Scientist: The target is a MurNAc-LAA domain-containing protein from Bacillaceae, with this sequence: MFKLFLDPGHGGKDSGATGNGLMEKNITLKICQLIRDRLQNEYEGIDILMSRTGDSYPTLPSRTEKANAWGADFYLSVHVNSGGATGFESFIYPGVGQPTTSYQNTIHQEIVKATGFYDRGKKQGDFHVLRESRMPALLTENGFIDNIEDAAKLKDPNFIEKIAKGHAQGIVKIANLKPITPKDSAG

The starting design is a 67-residue minibinder: DIDPEVLRRVAIEALEYAKANGLKVTPEQLEQAKAYARGNDFERAADVVGMSWDELERLVRARLARR

Modelled complex:
Amino acid sequence: MFKLFLDPGHGGKDSGATGNGLMEKNITLKICQLIRDRLQNEYEGIDILMSRTGDSYPTLPSRTEKANAWGADFYLSVHVNSGGATGFESFIYPGVGQPTTSYQNTIHQEIVKATGFYDRGKKQGDFHVLRESRMPALLTENGFIDNIEDAAKLKDPNFIEKIAKGHAQGIVKIANLKPITPKDSAG
Amino acid sequence: DIDPEVLRRVAIEALEYAKANGLKVTPEQLEQAKAYARGNDFERAADVVGMSWDELERLVRARLARR
Repeated sequence: MFKLFLDPGHGGKDSGATGNGLMEKNITLKICQLIRDRLQNEYEGIDILMSRTGDSYPTLPSRTEKANAWGADFYLSVHVNSGGATGFESFIYPGVGQPTTSYQNTIHQEIVKATGFYDRGKKQGDFHVLRESRMPALLTENGFIDNIEDAAKLKDPNFIEKIAKGHAQGIVKIANLKPITPKDSAG
Repeated sequence: DIDPEVLRRVAIEALEYAKANGLKVTPEQLEQAKAYARGNDFERAADVVGMSWDELERLVRARLARR
């Protein structure tokens, strides 16, 4: 059983970034709900705990403490960027080794493949959820909310599905998940 | 509670003041925090410089009280 801690950024009083009529907290929650639903409906051997399932604000320490106490195998933090650029980037904690670097490589590539986002690269960052989690952790930044073209993508439900698909496919690969075994689909 | 535009400006001022008064961050971290604050991502702005949201909010409110 692979234990995924799935962390939609922000929530409640914390809108996250805002721009172009969007709030980050709503986008991150929707992406994570779709990731969870895809994995649980299509694959065996995964257990998913979310930091929040609605519009609430768990503090950064409460998110990492929940994942650590649960004994997650992987921590996935989902965000949307701001600052006027464009594209997708991901972060791991500075200086981590394997398996975290391999997980970043795999998940990052699946997301860029599924979405076609401009690839800003794989990076390192000293963020609380990467620093204080006690298992491999990745933070994704899914476009720039204040970029008109990225915002148009984030408003498109079909594009949000692509973001969720890329995350889910990456997780399938790192966890070696097996499809739910319908008797007729041995392929 | 606080006008979002005022909050953004005062948060940037609070971050600069904290850096000038001993907050241990690189110039790059400070500029990134200010960029996040400009986008209303105050939790991330605080996190980048080693603060909680509540700590940054407290600094902002203290600066507002002086105006």

How does it sit on the target?

Colleague: All structures and binding effects here are computed predictions, not measurements. Binder helix 3 sets E43 against target H10, Y57 and L60, R44 against H79, F127 and E141, D47 against L60, F127 and H128, and V48 against F127. Binder G39, N40 and D41 run along the target loop from G16 to T18, while W53 and D54 in helix 4 meet target K13. This design is our first template, meaning the best so far, from which each variant is made.

Scientist: What does G39S do, at the end of helix 2?

Colleague: It is predicted to weaken binding greatly. G39 makes a backbone-to-backbone hydrogen bond with target T18, and with serine the binder has no reliable placement. Serine has the same backbone groups, so I infer that the site needs glycine's small size or conformational freedom.

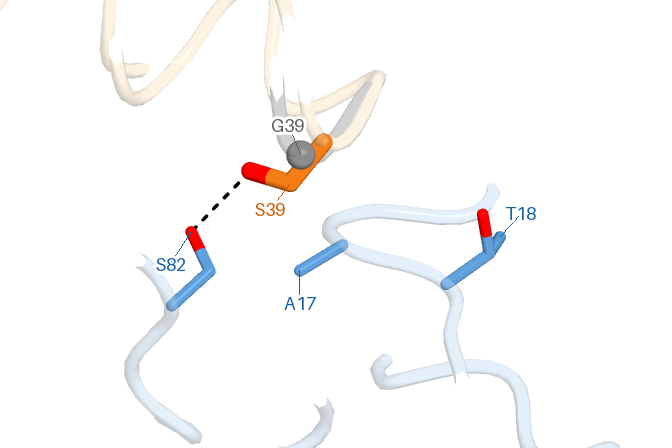
G39S near target A17, T18 and S82, with the old side chain gray, the new one orange and target residues blue. Throughout, dashed lines are the polar contacts of just the one model drawn; only those that persist from model to model count as bonds in the text.

Scientist: What about P4E, A35S and W53F together?

Colleague: That variant scores far above the template and replaces it. In helix 1, E4 hydrogen-bonds to target T18, where proline had no stable contact. In helix 2, S35 gives up alanine's faint touch on target S82. F53 keeps tryptophan's packing against target K13 and adds D14 and Y57. Binder N40 also shifts its hydrogen bond from target T18 to S15. Both the new polar contact and the broader ring packing could help, but this variant cannot separate them. All three substitutions carry forward.

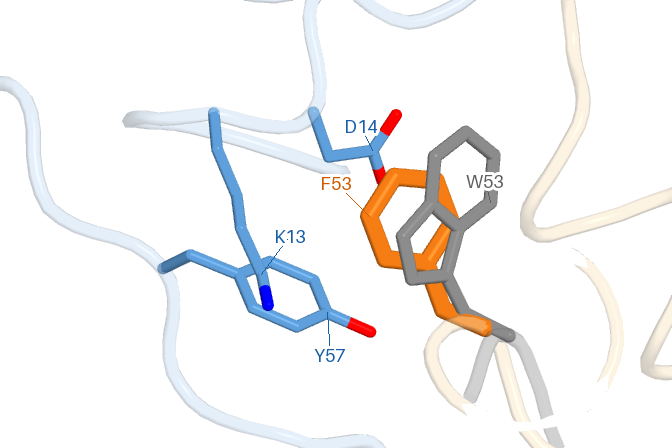
W53F with target K13, D14 and Y57.

Scientist: How do E4K, D41W and F53W fare?

Colleague: They are expected to reduce affinity sharply. In the template, E4 bonds to target T18, D41 lies against G16 and A17, and F53 covers K13, D14 and Y57. The variant's position is uncertain. Removing D41's charge near target D14 and E24 might look attractive, but tryptophan may crowd that spot, and the other substitutions could share the blame.

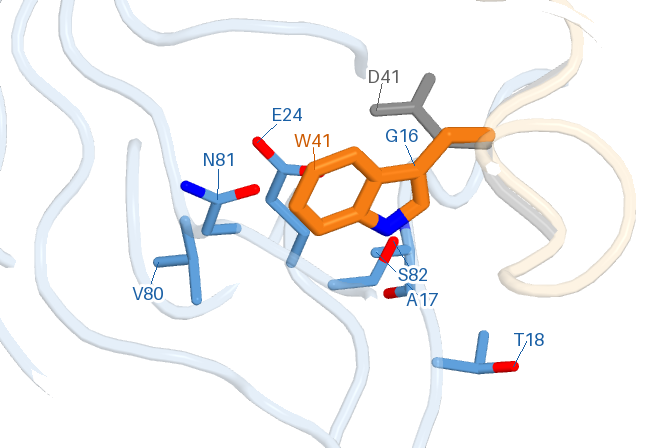
D41W laid onto the template's pose, near target G16, A17, E24 and N81.

Scientist: And G39S with D47E and F53R?

Colleague: The calculation strongly disfavors them, and yields no trustworthy pose. They alter the glycine beside target T18, lengthen the aspartate that bonds to target H128's backbone, and put a positive charge where the ring met target K13. G39S was already damaging alone, so this says little about the other two.

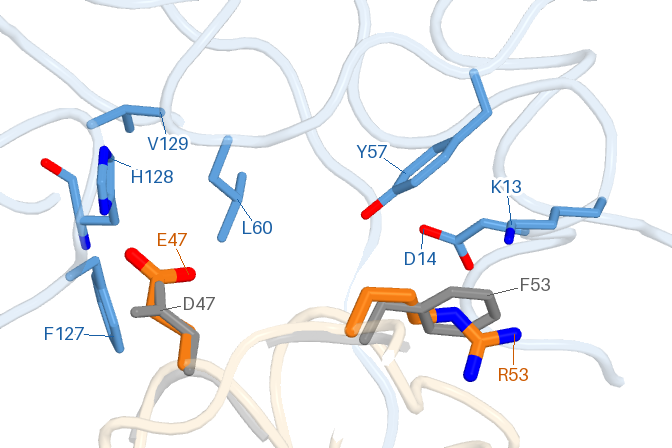
D47E and F53R laid onto the template's pose, with target K13, D14, F127 and H128.

Scientist: Suppose we combine A11V, G39S and F53W.

Colleague: That scores far below the template. A11 in helix 1 has no consistent target contact, whereas G39 bonds to target T18 and F53 rests on K13, D14 and Y57. The new contacts cannot be read with confidence. G39S is a plausible cause, though each substitution adds bulk.

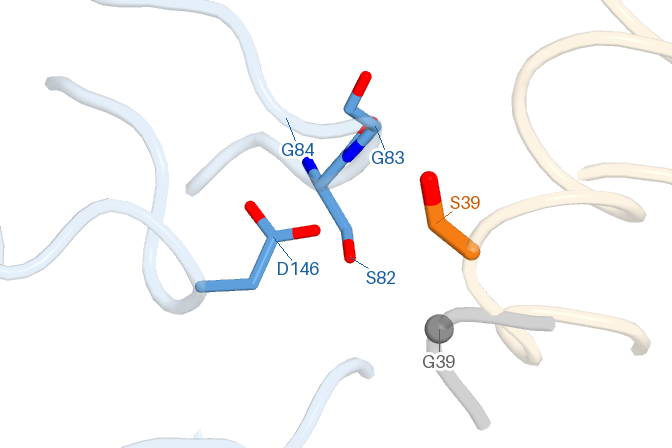
G39S with target S82, G83, G84 and D146.

Scientist: What does F53R do alone?

Colleague: It is predicted to diminish binding. Arginine packs against target D14 and forms a salt bridge with it, but loses the ring's packing on K13 and Y57 and brings a positive charge near K13. Binder E57 also loses its salt bridge to target K13. The new ion pair apparently does not repay those costs, so F53 stays.

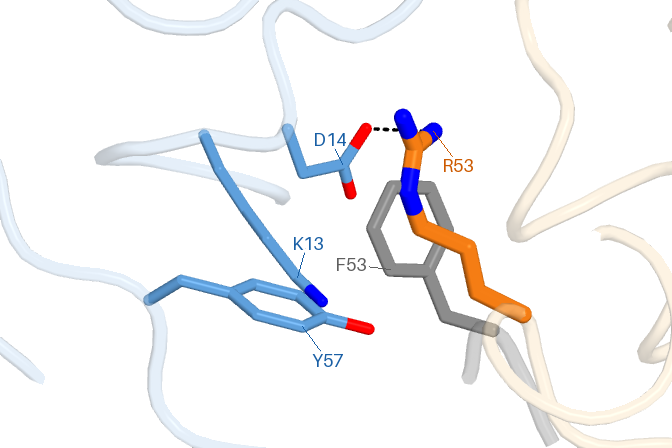
F53R beside target K13, D14 and Y57.

Scientist: How about R8H, Y36S and D47V?

Colleague: Together they are expected to reduce affinity greatly, leaving no dependable pose. In the template, R8 only grazes target T18, and Y36 in helix 2 brushes N81, S82 and F127. D47 is more engaged, and valine's side chain cannot reproduce its hydrogen bond to target H128. That is a reasonable suspect, but it is not isolated here.

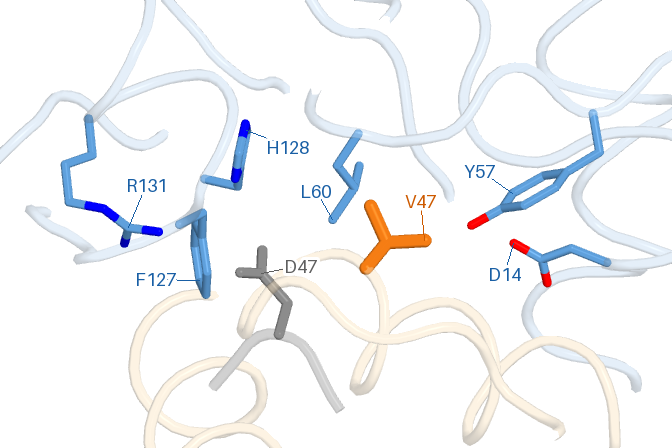
D47V laid onto the template's pose, near target L60, F127 and H128.

Scientist: What happens with L7Y, G39S and F53R?

Colleague: Binding is predicted to weaken markedly. L7 in helix 1 makes no lasting target contact, and the variant is too uncertainly placed to show what tyrosine does. The other substitutions, at the contacts with target T18 and the K13 patch, were each disfavored alone, and L7Y does not rescue them.

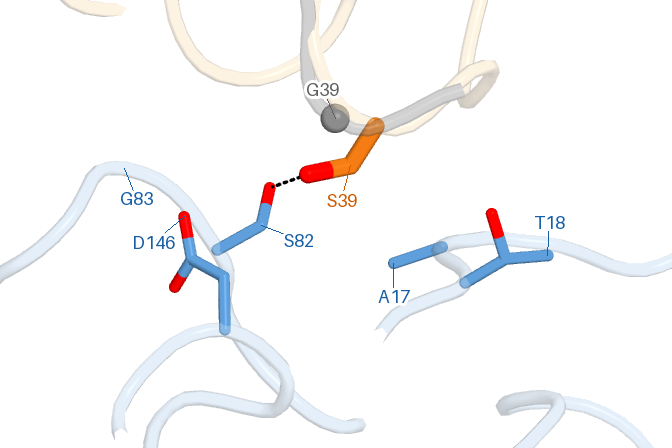
G39S with target A17, T18, S82, G83 and D146.

Scientist: And N40G, in the loop between helices 2 and 3?

Colleague: It is expected to enhance affinity, and joins E4, S35 and F53 in the template. Asparagine hydrogen-bonded to target S15 and leaned on T18, while glycine only skims S15, G16 and A17. However, binder R8 gains a hydrogen bond to target T18's backbone. Perhaps removing the side chain makes room for R8 or eases the turn. Giving up one residue's contacts can benefit the interface as a whole.

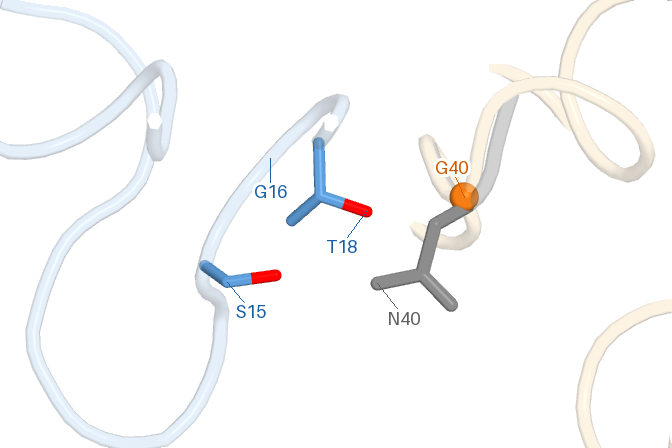
N40G beside target S15, G16 and T18.

Scientist: With G40 in place, what does F53R do?

Colleague: It scores far below the new template. Arginine again forms a salt bridge with target D14, but the ring's packing disappears. Binder D54 and E57 both lose their salt bridges to target K13, and E43 stops packing against target Y57. Binder D41 gains contacts with target H10 and G16, and R44 with H79, evidently too little to compensate. The substitution seems to unsettle its neighbors too.

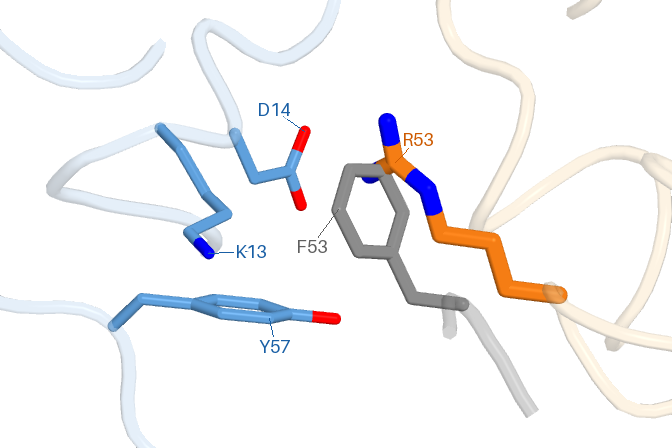
F53R with target K13, D14 and Y57.

Scientist: What about E43D in helix 3?

Colleague: It is predicted to diminish binding severely. E43 hydrogen-bonds to target H10 and Y57 and packs against both, as well as L60. With aspartate, no convincing pose emerges. The charge is the same but the side chain is one methylene shorter, which suggests that reach matters here.

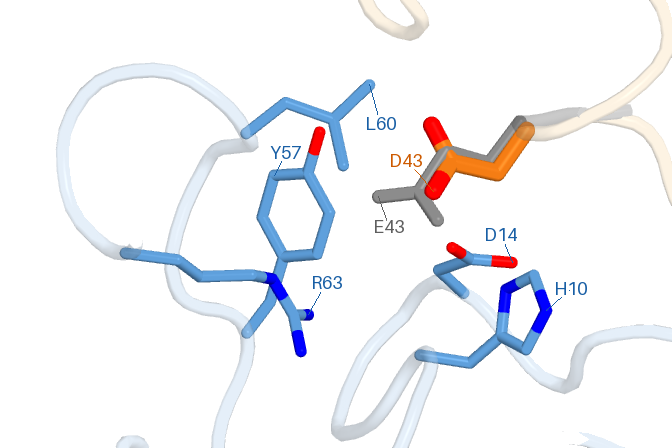
E43D among target H10, D14, Y57, L60 and R63.

Scientist: And F53W by itself?

Colleague: This reversal is strongly disfavored by the calculation. Tryptophan still lies against target K13 and D14 but loses Y57. The smaller phenyl ring seems to fit the patch better, which supports the idea that W53F contributed to the earlier gain.

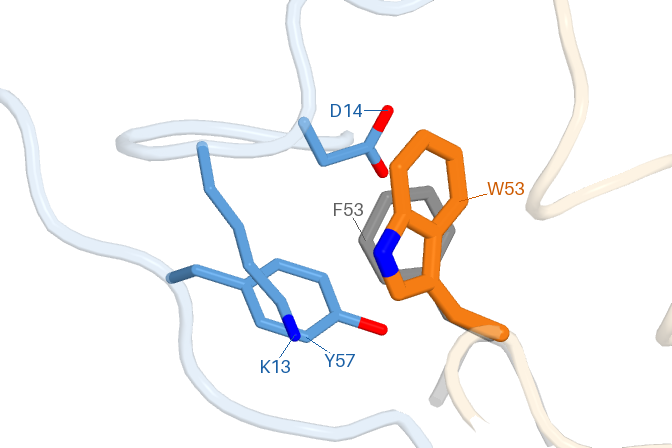
F53W beside target K13, D14 and Y57.

Scientist: What comes of G39S, E43D and D47E together?

Colleague: They are expected to reduce affinity substantially. The original residues hydrogen-bond to target T18, to H10 and Y57, and to H128, respectively, and the variant cannot be placed reliably. Each swap looks conservative, but G39S and E43D were each costly alone, so D47E's share is hidden.

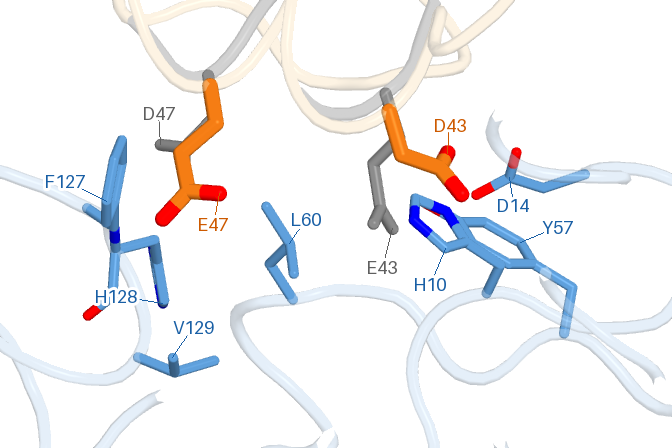
E43D and D47E laid onto the template's pose, with target H10, Y57, L60 and H128.

Scientist: Then what does D47E do alone?

Colleague: It also scores far below the template. Aspartate nestles against target L60, F127 and H128 while bonding to H128's backbone. Glutamate leaves the binding arrangement unresolved. Its extra methylene may push the carboxylate past that backbone partner, so matching the charge is not enough.

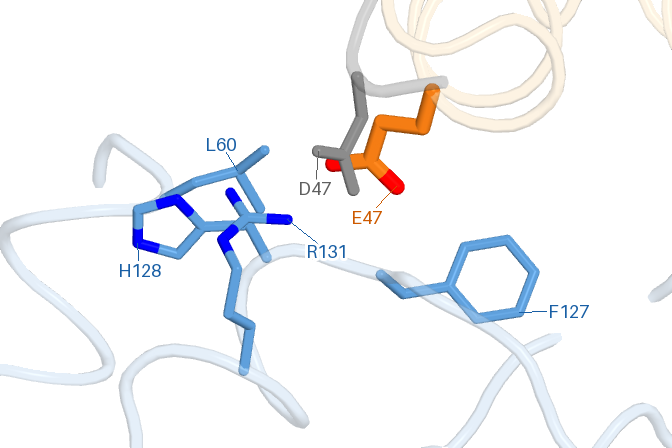
D47E with target L60, F127, H128 and R131.

Scientist: How do D41L, R44V and F53Q compare with the template?

Colleague: They are predicted to weaken binding greatly, with no credible pose. D41 sat against target A17, near E24. R44 hydrogen-bonded to target H79, lay against F127 and formed a salt bridge with E141, a combination that short, neutral valine cannot supply. Glutamine also removes the ring at 53. Any of these could contribute.

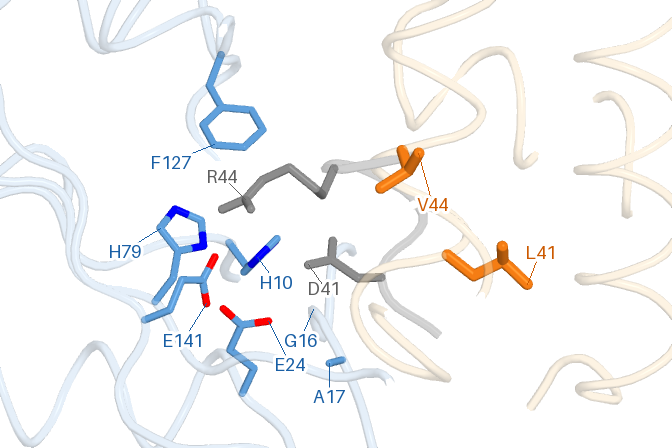
R44V and D41L laid onto the template's pose, with target A17, E24, H79, F127 and E141.

Scientist: What about R8M in helix 1?

Colleague: The calculation disfavors it heavily. In this template R8 hydrogen-bonds to target T18, including its backbone, whereas methionine makes only glancing contact. Methionine is long and flexible but has no side-chain hydrogen-bond donor, which probably explains the loss.

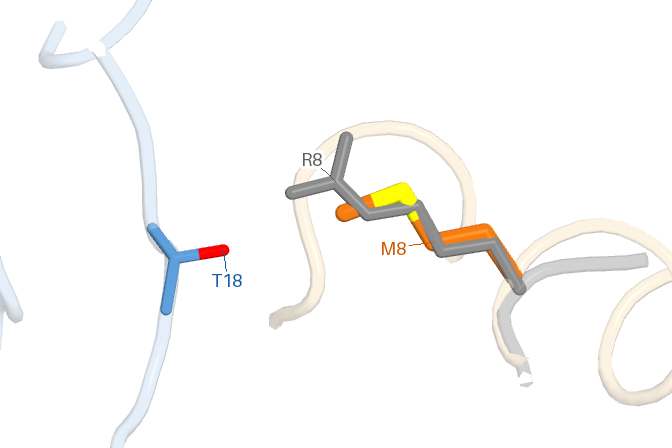
R8M beside target T18.

Scientist: And R8Y?

Colleague: It is expected to reduce affinity greatly as well. Tyrosine keeps a hydrogen bond to target T18 but loses the one to its backbone. Both replacements lack that backbone bond, suggesting that arginine's reach and donor geometry matter.

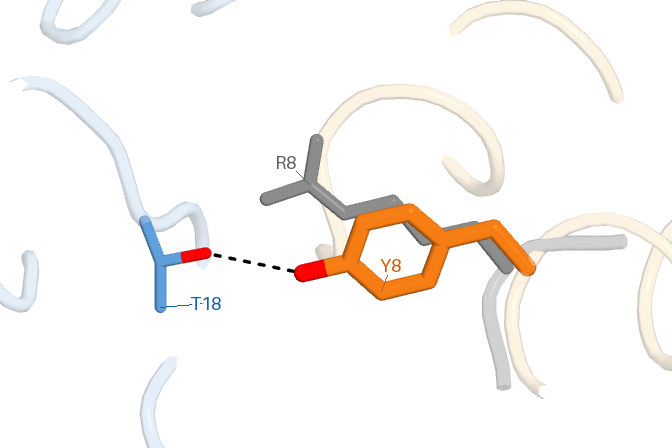
R8Y beside target T18.

Scientist: Which design comes out best overall?

Colleague: The one carrying P4E, A35S, N40G and W53F. It scores far above the start, and its interface is predicted with confidence. Its sequence is: DIDEEVLRRVAIEALEYAKANGLKVTPEQLEQAKSYARGGDFERAADVVGMSFDELERLVRARLARR

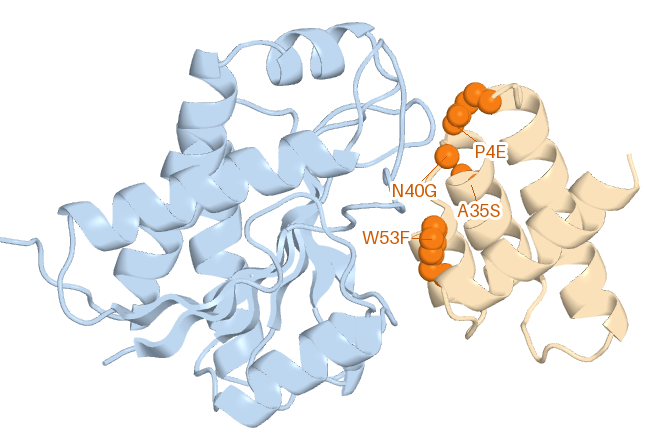
The final complex, with the target pale blue, the binder pale orange and side chains that differ from the start as orange spheres.

Scientist: So what does this target want from a binder?

Colleague: The predictions favor precisely sized acids on helix 3: glutamate at 43 to reach target H10 and Y57, and aspartate at 47 to meet target H128's backbone. Alongside them, R44 pairs with target E141 and V48 rests on F127, though neither is tested alone.

At the target's T18 loop, they favor glycines at binder 39 and 40, with arginine at 8 bonding to the target backbone. E4 also bonds to T18, but its separate value, like that of S35, is unknown. On helix 4, they favor phenylalanine at 53 across target K13, D14 and Y57, with binder D54 and E57 forming salt bridges to K13.

The calculations argue against serine at 39, swapping the acid lengths at 43 or 47, methionine or tyrosine at 8, and arginine or tryptophan at 53. At this site, a side chain of similar chemistry is often predicted to bind far less well if its size changes.